Scientist: A cysteine in a loop of the zinc-dependent sulfurtransferase SufU marks the site for this 94-residue minibinder, along with aromatic residues on a nearby helix.

The target sequence is: MSDIRELYQQVIFDHYRSPHNRHDVDHASHAAEGYNPLCGDRVKLALRVEDGIVTEVGFDGEGCAIATASASLMTDLIKGKTLEQAEALIQRFHGMVTSEDEPAQRDTEGLGKTTILAGVREFPARVKCATLAWRTLEAALQGAEHEE

The starting binder is: SGMEELKRAILRALRELRAMESVEDEDLRELFRLFDAFREVMVAKGVPRHEAEGQVSMMKSKLRGALGKPELMKALLDSIYDDIEIIFNVLKRQ

How are its variants compared?

Colleague: Structures and outcomes alike are computed, not measured, with each change's effect inferred from a predicted interface. Every variant is made from and compared with the parent, the best design so far.

Scientist: Binder M58, on helix 3, grazes target R22, E62 and G63, while I87, on helix 4, rests against target F13 and Y16. Do M58R and I87W together damage the interface?

Colleague: Yes, predicted binding suffers badly, and no reliable pose emerges. Tryptophan may crowd the aromatic rings, and arginine may repel target R22, but this pair cannot separate those effects. The start remains the parent.

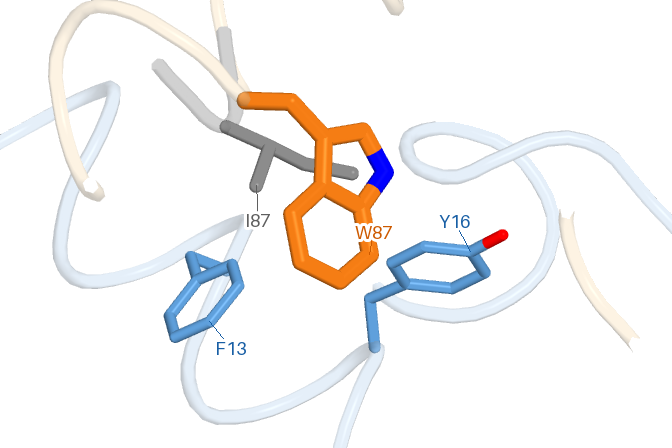
Binder I87W beside target F13 and Y16, with the old side chain gray, the new one orange and target residues blue. Here and below, any dashes link polar atoms that lie close in one sampled model; some don't hold up in repeat predictions, and the text doesn't count them.

Scientist: Imagine only K62R and I86L. Binder K62, on helix 3, skims target D41, E62, G63 and C64; I86, on helix 4, meets target Q9 and I12. How would affinity compare?

Colleague: Predicted affinity is much higher, and this becomes the parent. Binder R62 forms a salt bridge with target D41, hydrogen-bonds to the C39 backbone and lies against E62 and G63. Binder L86 keeps the old contacts and adds target F13. Arginine's broad, charged tip may suit the loop, and leucine's shape the helix, though neither earns the credit alone.

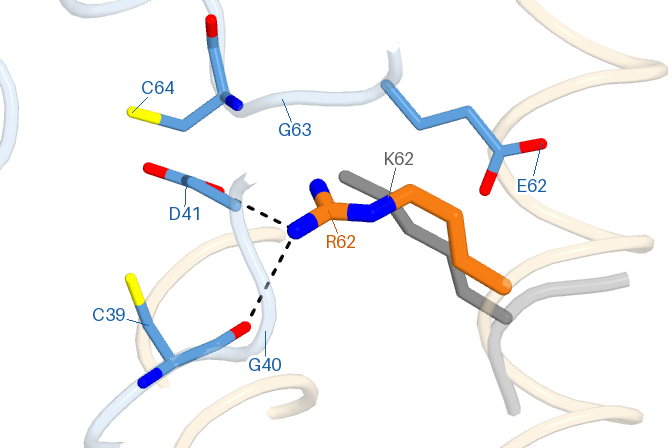
Binder K62R with target C39, D41 and E62 through C64.

Scientist: Gain, loss or no change from V47Y with Q55D? Binder V47, in a loop, touches target F13, and Q55, on helix 3, lies against target Y16 and R17.

Colleague: A large predicted loss. Binder Y47 reaches target F13 and R17, but D55 hardly meets Y16 or R17. Packing also disappears between binder E51 and target R17, and between binder L91 and target F13. Aspartate may be too short and polar here, or tyrosine may displace its neighbors.

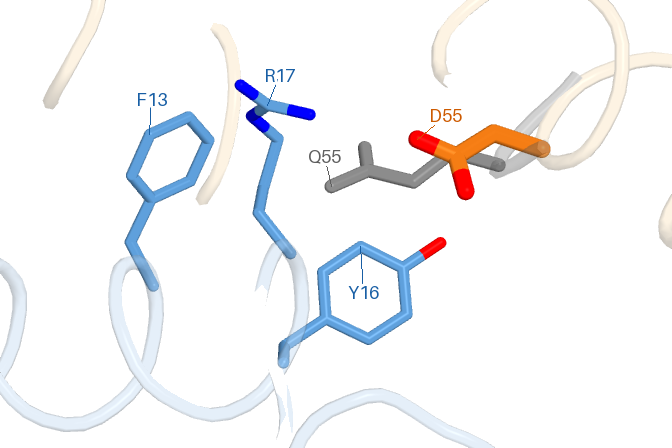
Binder Q55D with target F13, Y16 and R17.

Scientist: Binder D82, on helix 4, makes a salt bridge with target R126. What would you expect from D82N?

Colleague: Expect much weaker binding, with no dependable placement of the binder. Asparagine is about the same size but neutral, which suggests that the negative charge matters.

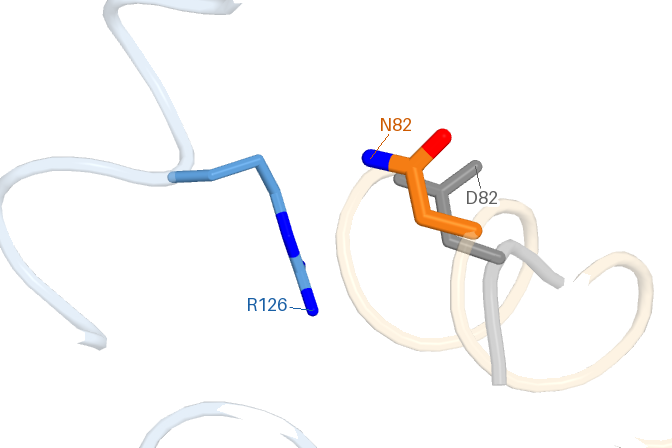
Binder D82N with target R126.

Scientist: Verdict on Q55Y, R62D, L86Y and V90F? Binder Q55 meets target Y16 and R17, and R62 pairs with target D41. On helix 4, L86 touches target Q9, I12 and F13, and V90 covers target Q9, Q10 and F13.

Colleague: Strongly detrimental in the prediction, and the pose is uncertain. Reversing the charge facing target D41 could cause repulsion, while the new aromatic rings may not fit.

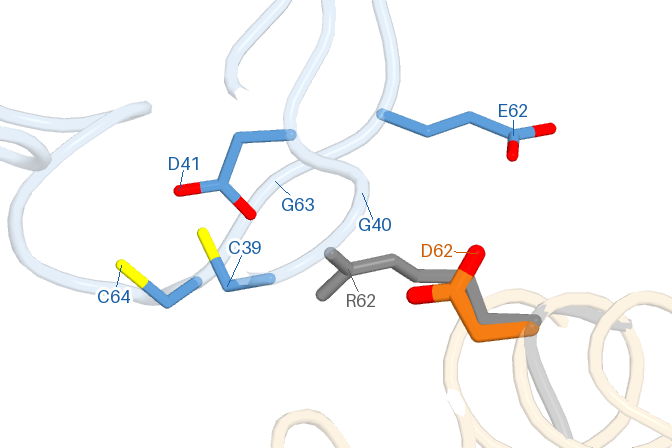
Binder R62D, laid onto the parent's pose, with target C39, D41 and E62.

Scientist: Binder L76, on helix 4, only brushes target C39. Does L76V hurt the interface?

Colleague: No, it is predicted to benefit binding, and it carries forward. V76 still only brushes target C39, but binder S61 gains a hydrogen bond to target E62, and binder R62 now meets target C64. The smaller side chain may help indirectly, by letting the helices settle differently.

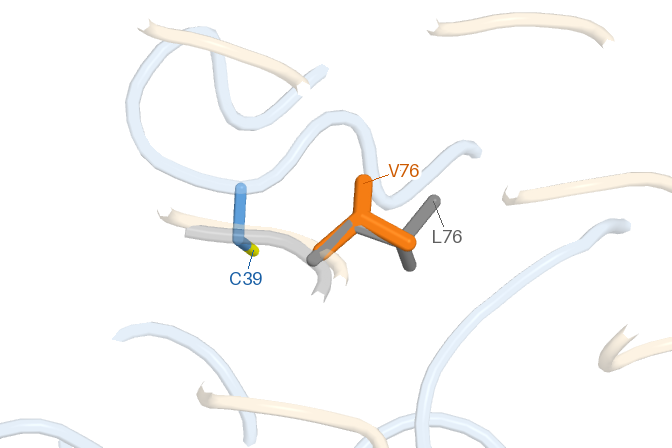
Binder L76V with target C39.

Scientist: Picture this parent with R62H and R93T. Binder R62 pairs with target D41; R93, on helix 4, rests on target E6 and hydrogen-bonds to its backbone and to target Q9. Where would affinity stand?

Colleague: Far below the parent's, as modelled, without a trustworthy pose. Histidine is shorter and mostly neutral, and threonine has little reach, so either may give up arginine's polar contacts.

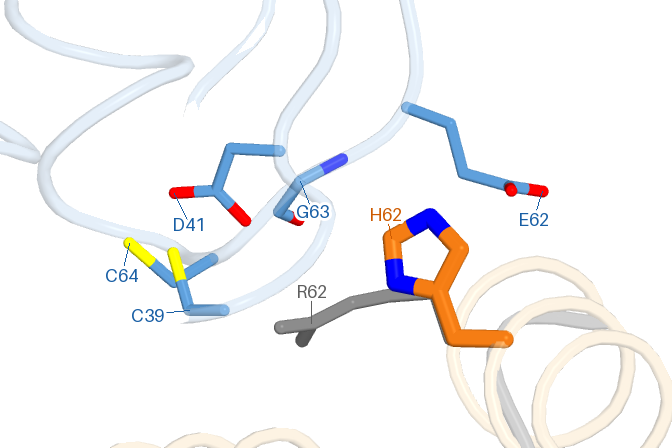
Binder R62H, laid onto the parent's pose, with target C39, D41 and E62.

Scientist: Binder M58 now lies against target E62. Gain, loss or no change from M58R alone?

Colleague: A large computed loss. R58 sits close to the positive target R22. Binder R62 loses its packing with target E62 and C64, as does binder L91 with target F13. Repulsion is the likely cause, and this change evidently needs no accompanying I87W to do harm.

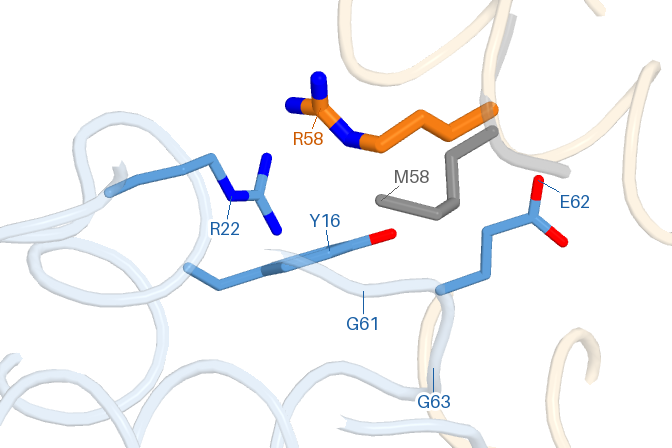
Binder M58R with target Y16, R22 and E62.

Scientist: What should I expect from Q55Y, R62L, S79Y and V90T? Binder Q55 and V90 lie along the target's aromatic helix, R62 pairs with target D41, and S79, on helix 4, grazes target C64 and R126.

Colleague: Expect far weaker binding; the complex has no convincing arrangement. Leucine cannot keep the salt bridge, and the tyrosines may be too large, but the blame cannot be divided.

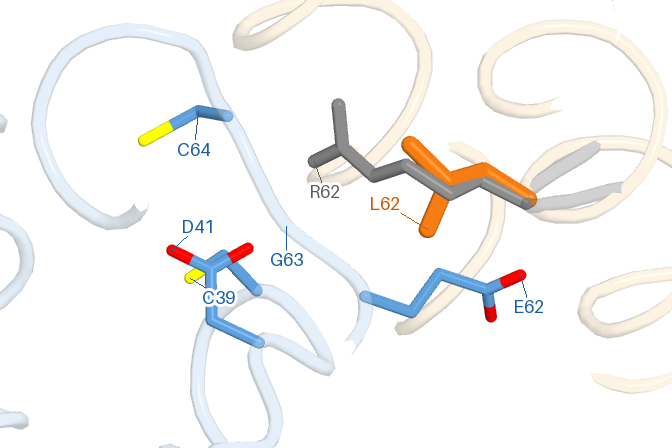
Binder R62L, laid onto the parent's pose, with target C39, D41 and E62.

Scientist: Binder N89, on helix 4, makes only glancing contact with target Q9. Your verdict on N89E?

Colleague: Detrimental to predicted binding. E89 stays marginal against target Q9. Binder E51 gains a hydrogen bond to target S18, and binder R93 a salt bridge with target E6, while binder L91 loses its packing with target F13. These mixed contacts don't clearly explain the decline.

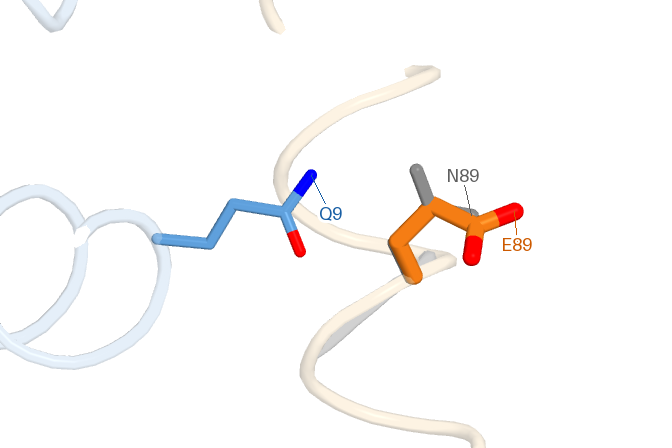
Binder N89E with target Q9.

Scientist: Binder L86 nestles against target Q9, I12 and F13. Can you tell me whether L86F damages the interface?

Colleague: Yes, modelled binding suffers greatly. F86 keeps those partners and adds target A65, and binder Q94 hydrogen-bonds to target Q10. However, binder R62, L72 and V90 lose packing with target C64, C39 and Q10, respectively. The larger ring may shift the binder, gaining contact locally at a cost elsewhere.

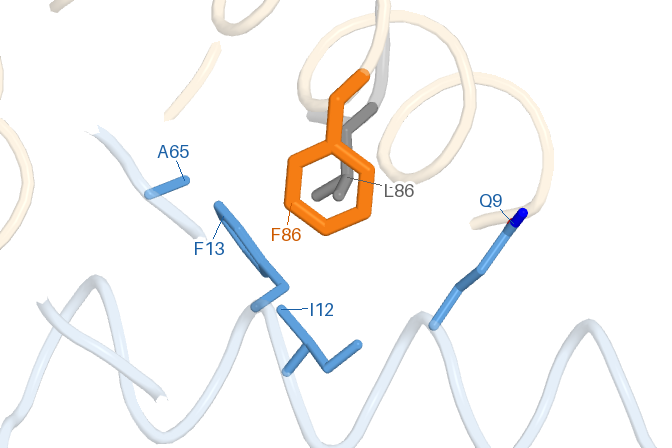
Binder L86F with target Q9, I12, F13 and A65.

Scientist: Suppose a variant differs only by R62N and V90H. Binder R62 bridges to target D41, and V90 covers target Q9, Q10 and F13. How does affinity compare?

Colleague: Predicted affinity is much lower, with the pose unresolved. Asparagine lacks arginine's reach and charge, and histidine brings a polar ring where a compact hydrophobic group sits. Either could be responsible.

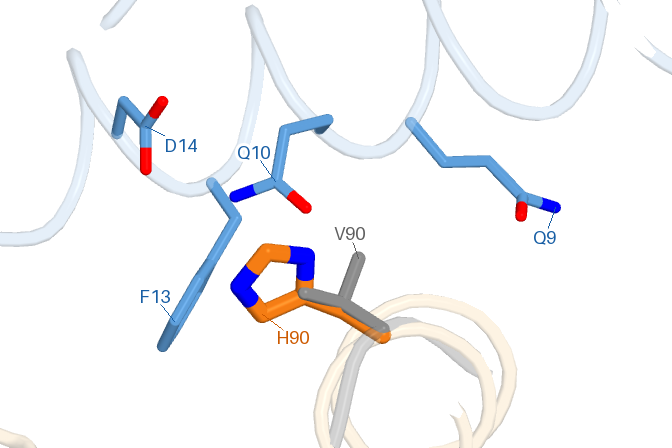
Binder V90H, laid onto the parent's pose, with target Q9, Q10, F13 and D14.

Scientist: Take M3V, P48S, L72P and V90L. Binder M3, on helix 1, has no steady target partner, and loop residue P48 skims target R17. On helix 4, L72 meets target C39, and V90 meets target Q9, Q10 and F13. Gain, loss or neither?

Colleague: A heavy predicted loss, with no reliable placement. Proline may distort helix 4 and remove the contact with target C39, although the other changes could contribute.

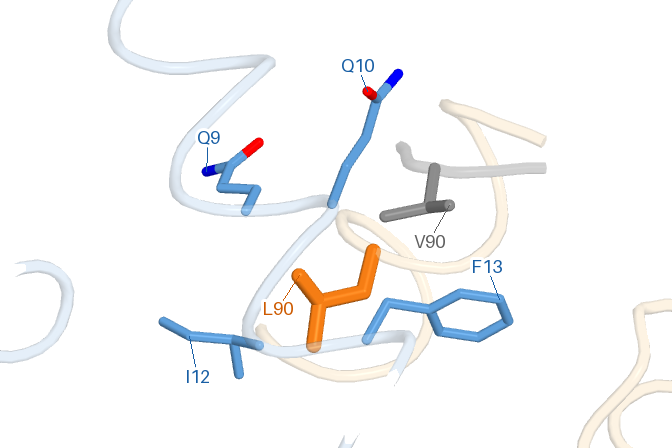
Binder V90L with target Q9, Q10, I12 and F13.

Scientist: Binder R62 and D82 form salt bridges with target D41 and R126, S79 grazes target C64 and R126, and I87 rests on target F13 and Y16. What would you expect from R62Q, S79N, D82L and I87L?

Colleague: Expect much weaker binding, and no settled pose. Both salt bridges lose their charged binder partner, a plausible cause that leaves S79N and I87L hard to judge.

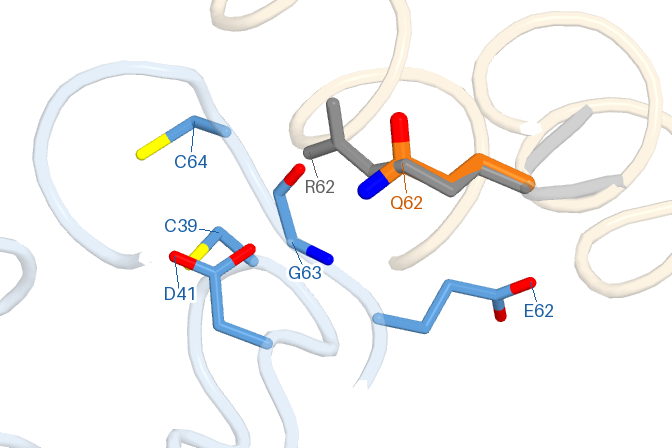
Binder R62Q, laid onto the parent's pose, with target C39, D41 and E62.

Scientist: Verdict on H50S, Q55I, M58Q and A75G? On binder helix 3, H50 has no steady target contact, Q55 meets target Y16 and R17, and M58 meets target E62. A75, on helix 4, rests on target C39.

Colleague: Beneficial as predicted, making this the parent. Binder I55 adds target F13 to the old contacts, and Q58 keeps target E62 while hydrogen-bonding to the G63 backbone. S50 stays out of contact, and G75 only brushes target L38 and C39. Binder R62 and L91 lose packing with target C64 and F13, respectively. The added hydrophobic contact and hydrogen bond may outweigh that, but no change is isolated.

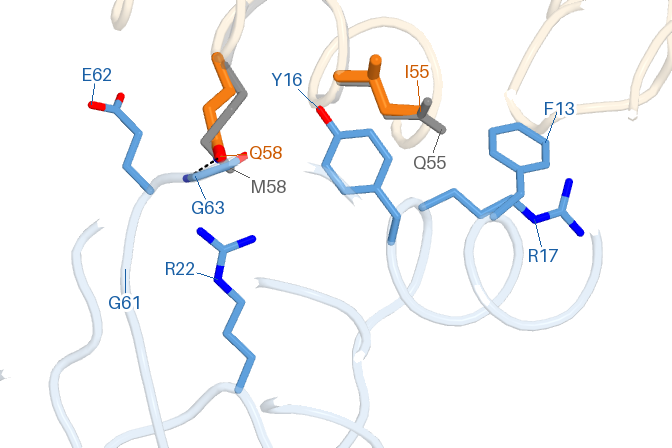
Binder M58Q and Q55I with target F13, Y16, R17, R22, E62 and G63.

Scientist: Do P48W, R62L, L91M and R93N damage this interface? Binder P48 and L91 lightly touch target R17 and F13, respectively; R62 engages target C39 and D41, and R93 engages target E6 and Q9.

Colleague: Yes, computed binding suffers severely, and the binder's position is unclear. Replacing both arginines probably sacrifices their polar contacts, though the other changes may matter too.

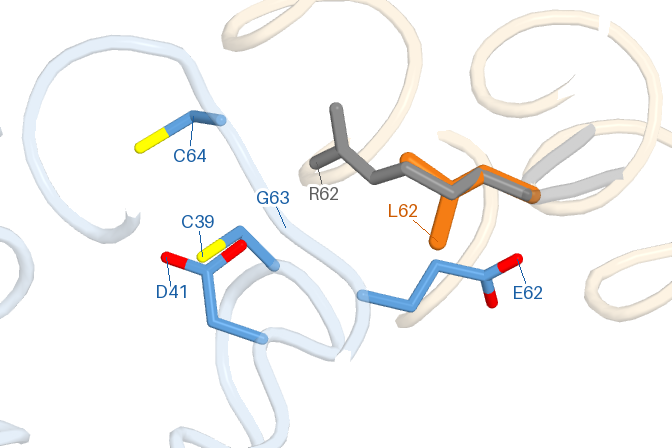
Binder R62L, laid onto the parent's pose, with target C39, D41 and E62 through C64.

Scientist: Imagine Q58E with G75H. Binder Q58 touches target E62 and hydrogen-bonds to the G63 backbone, while G75 skims target L38 and C39. How would affinity compare?

Colleague: Predicted affinity is roughly unchanged, so the parent stays. E58 keeps those contacts and forms a salt bridge with target R22, but sits near the negative charge of target E62. Binder H75 lies against target L38 and C39 and hydrogen-bonds to the L38 backbone. Repulsion may cancel the gains.

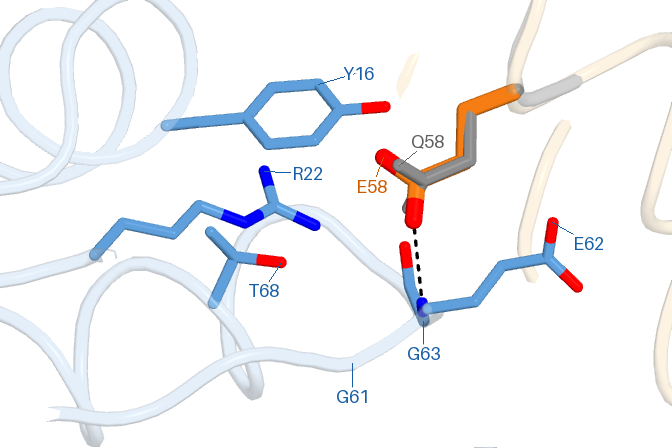
Binder Q58E with target R22, E62 and G63.

Scientist: Which design ranks highest overall?

Colleague: The one carrying H50S, Q55I, M58Q, K62R, A75G, L76V and I86L. It ranks far above the start, and its interface is predicted with confidence.

Its sequence is: SGMEELKRAILRALRELRAMESVEDEDLRELFRLFDAFREVMVAKGVPRSEAEGIVSQMKSRLRGALGKPELMKGVLDSIYDDIELIFNVLKRQ

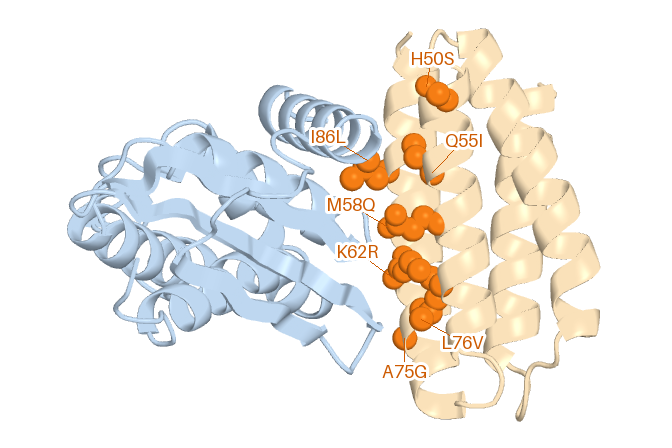
The whole final complex, with the target pale blue, the binder pale orange and side chains that differ from the start as orange spheres.

Scientist: So what does this target want from a binder?

Colleague: The predictions favor arginine at binder position 62, reaching target D41 and the C39 backbone, and aspartate at 82, facing target R126. The evidence for D82 is more direct, since position 62 never changes alone.

Around target F13 and Y16, they favor modest aliphatic side chains: binder V47, I55, L86, I87 and V90. The best design also sets binder L72 against target C39, pairs binder E51 with target R17, and has hydrogen bonds from binder Q58, S61, D83 and R93 to target G63, E62, A65 and E6, respectively. Valine is favored over leucine at binder 76, despite little direct contact.

On the binder, the predictions argue against positive charge at 58, neutralizing 82, phenylalanine at 86 and glutamate at 89. Less certainly, because the changes come in groups, they disfavor replacing R62 or R93 and crowding the target's aromatic patch with more rings.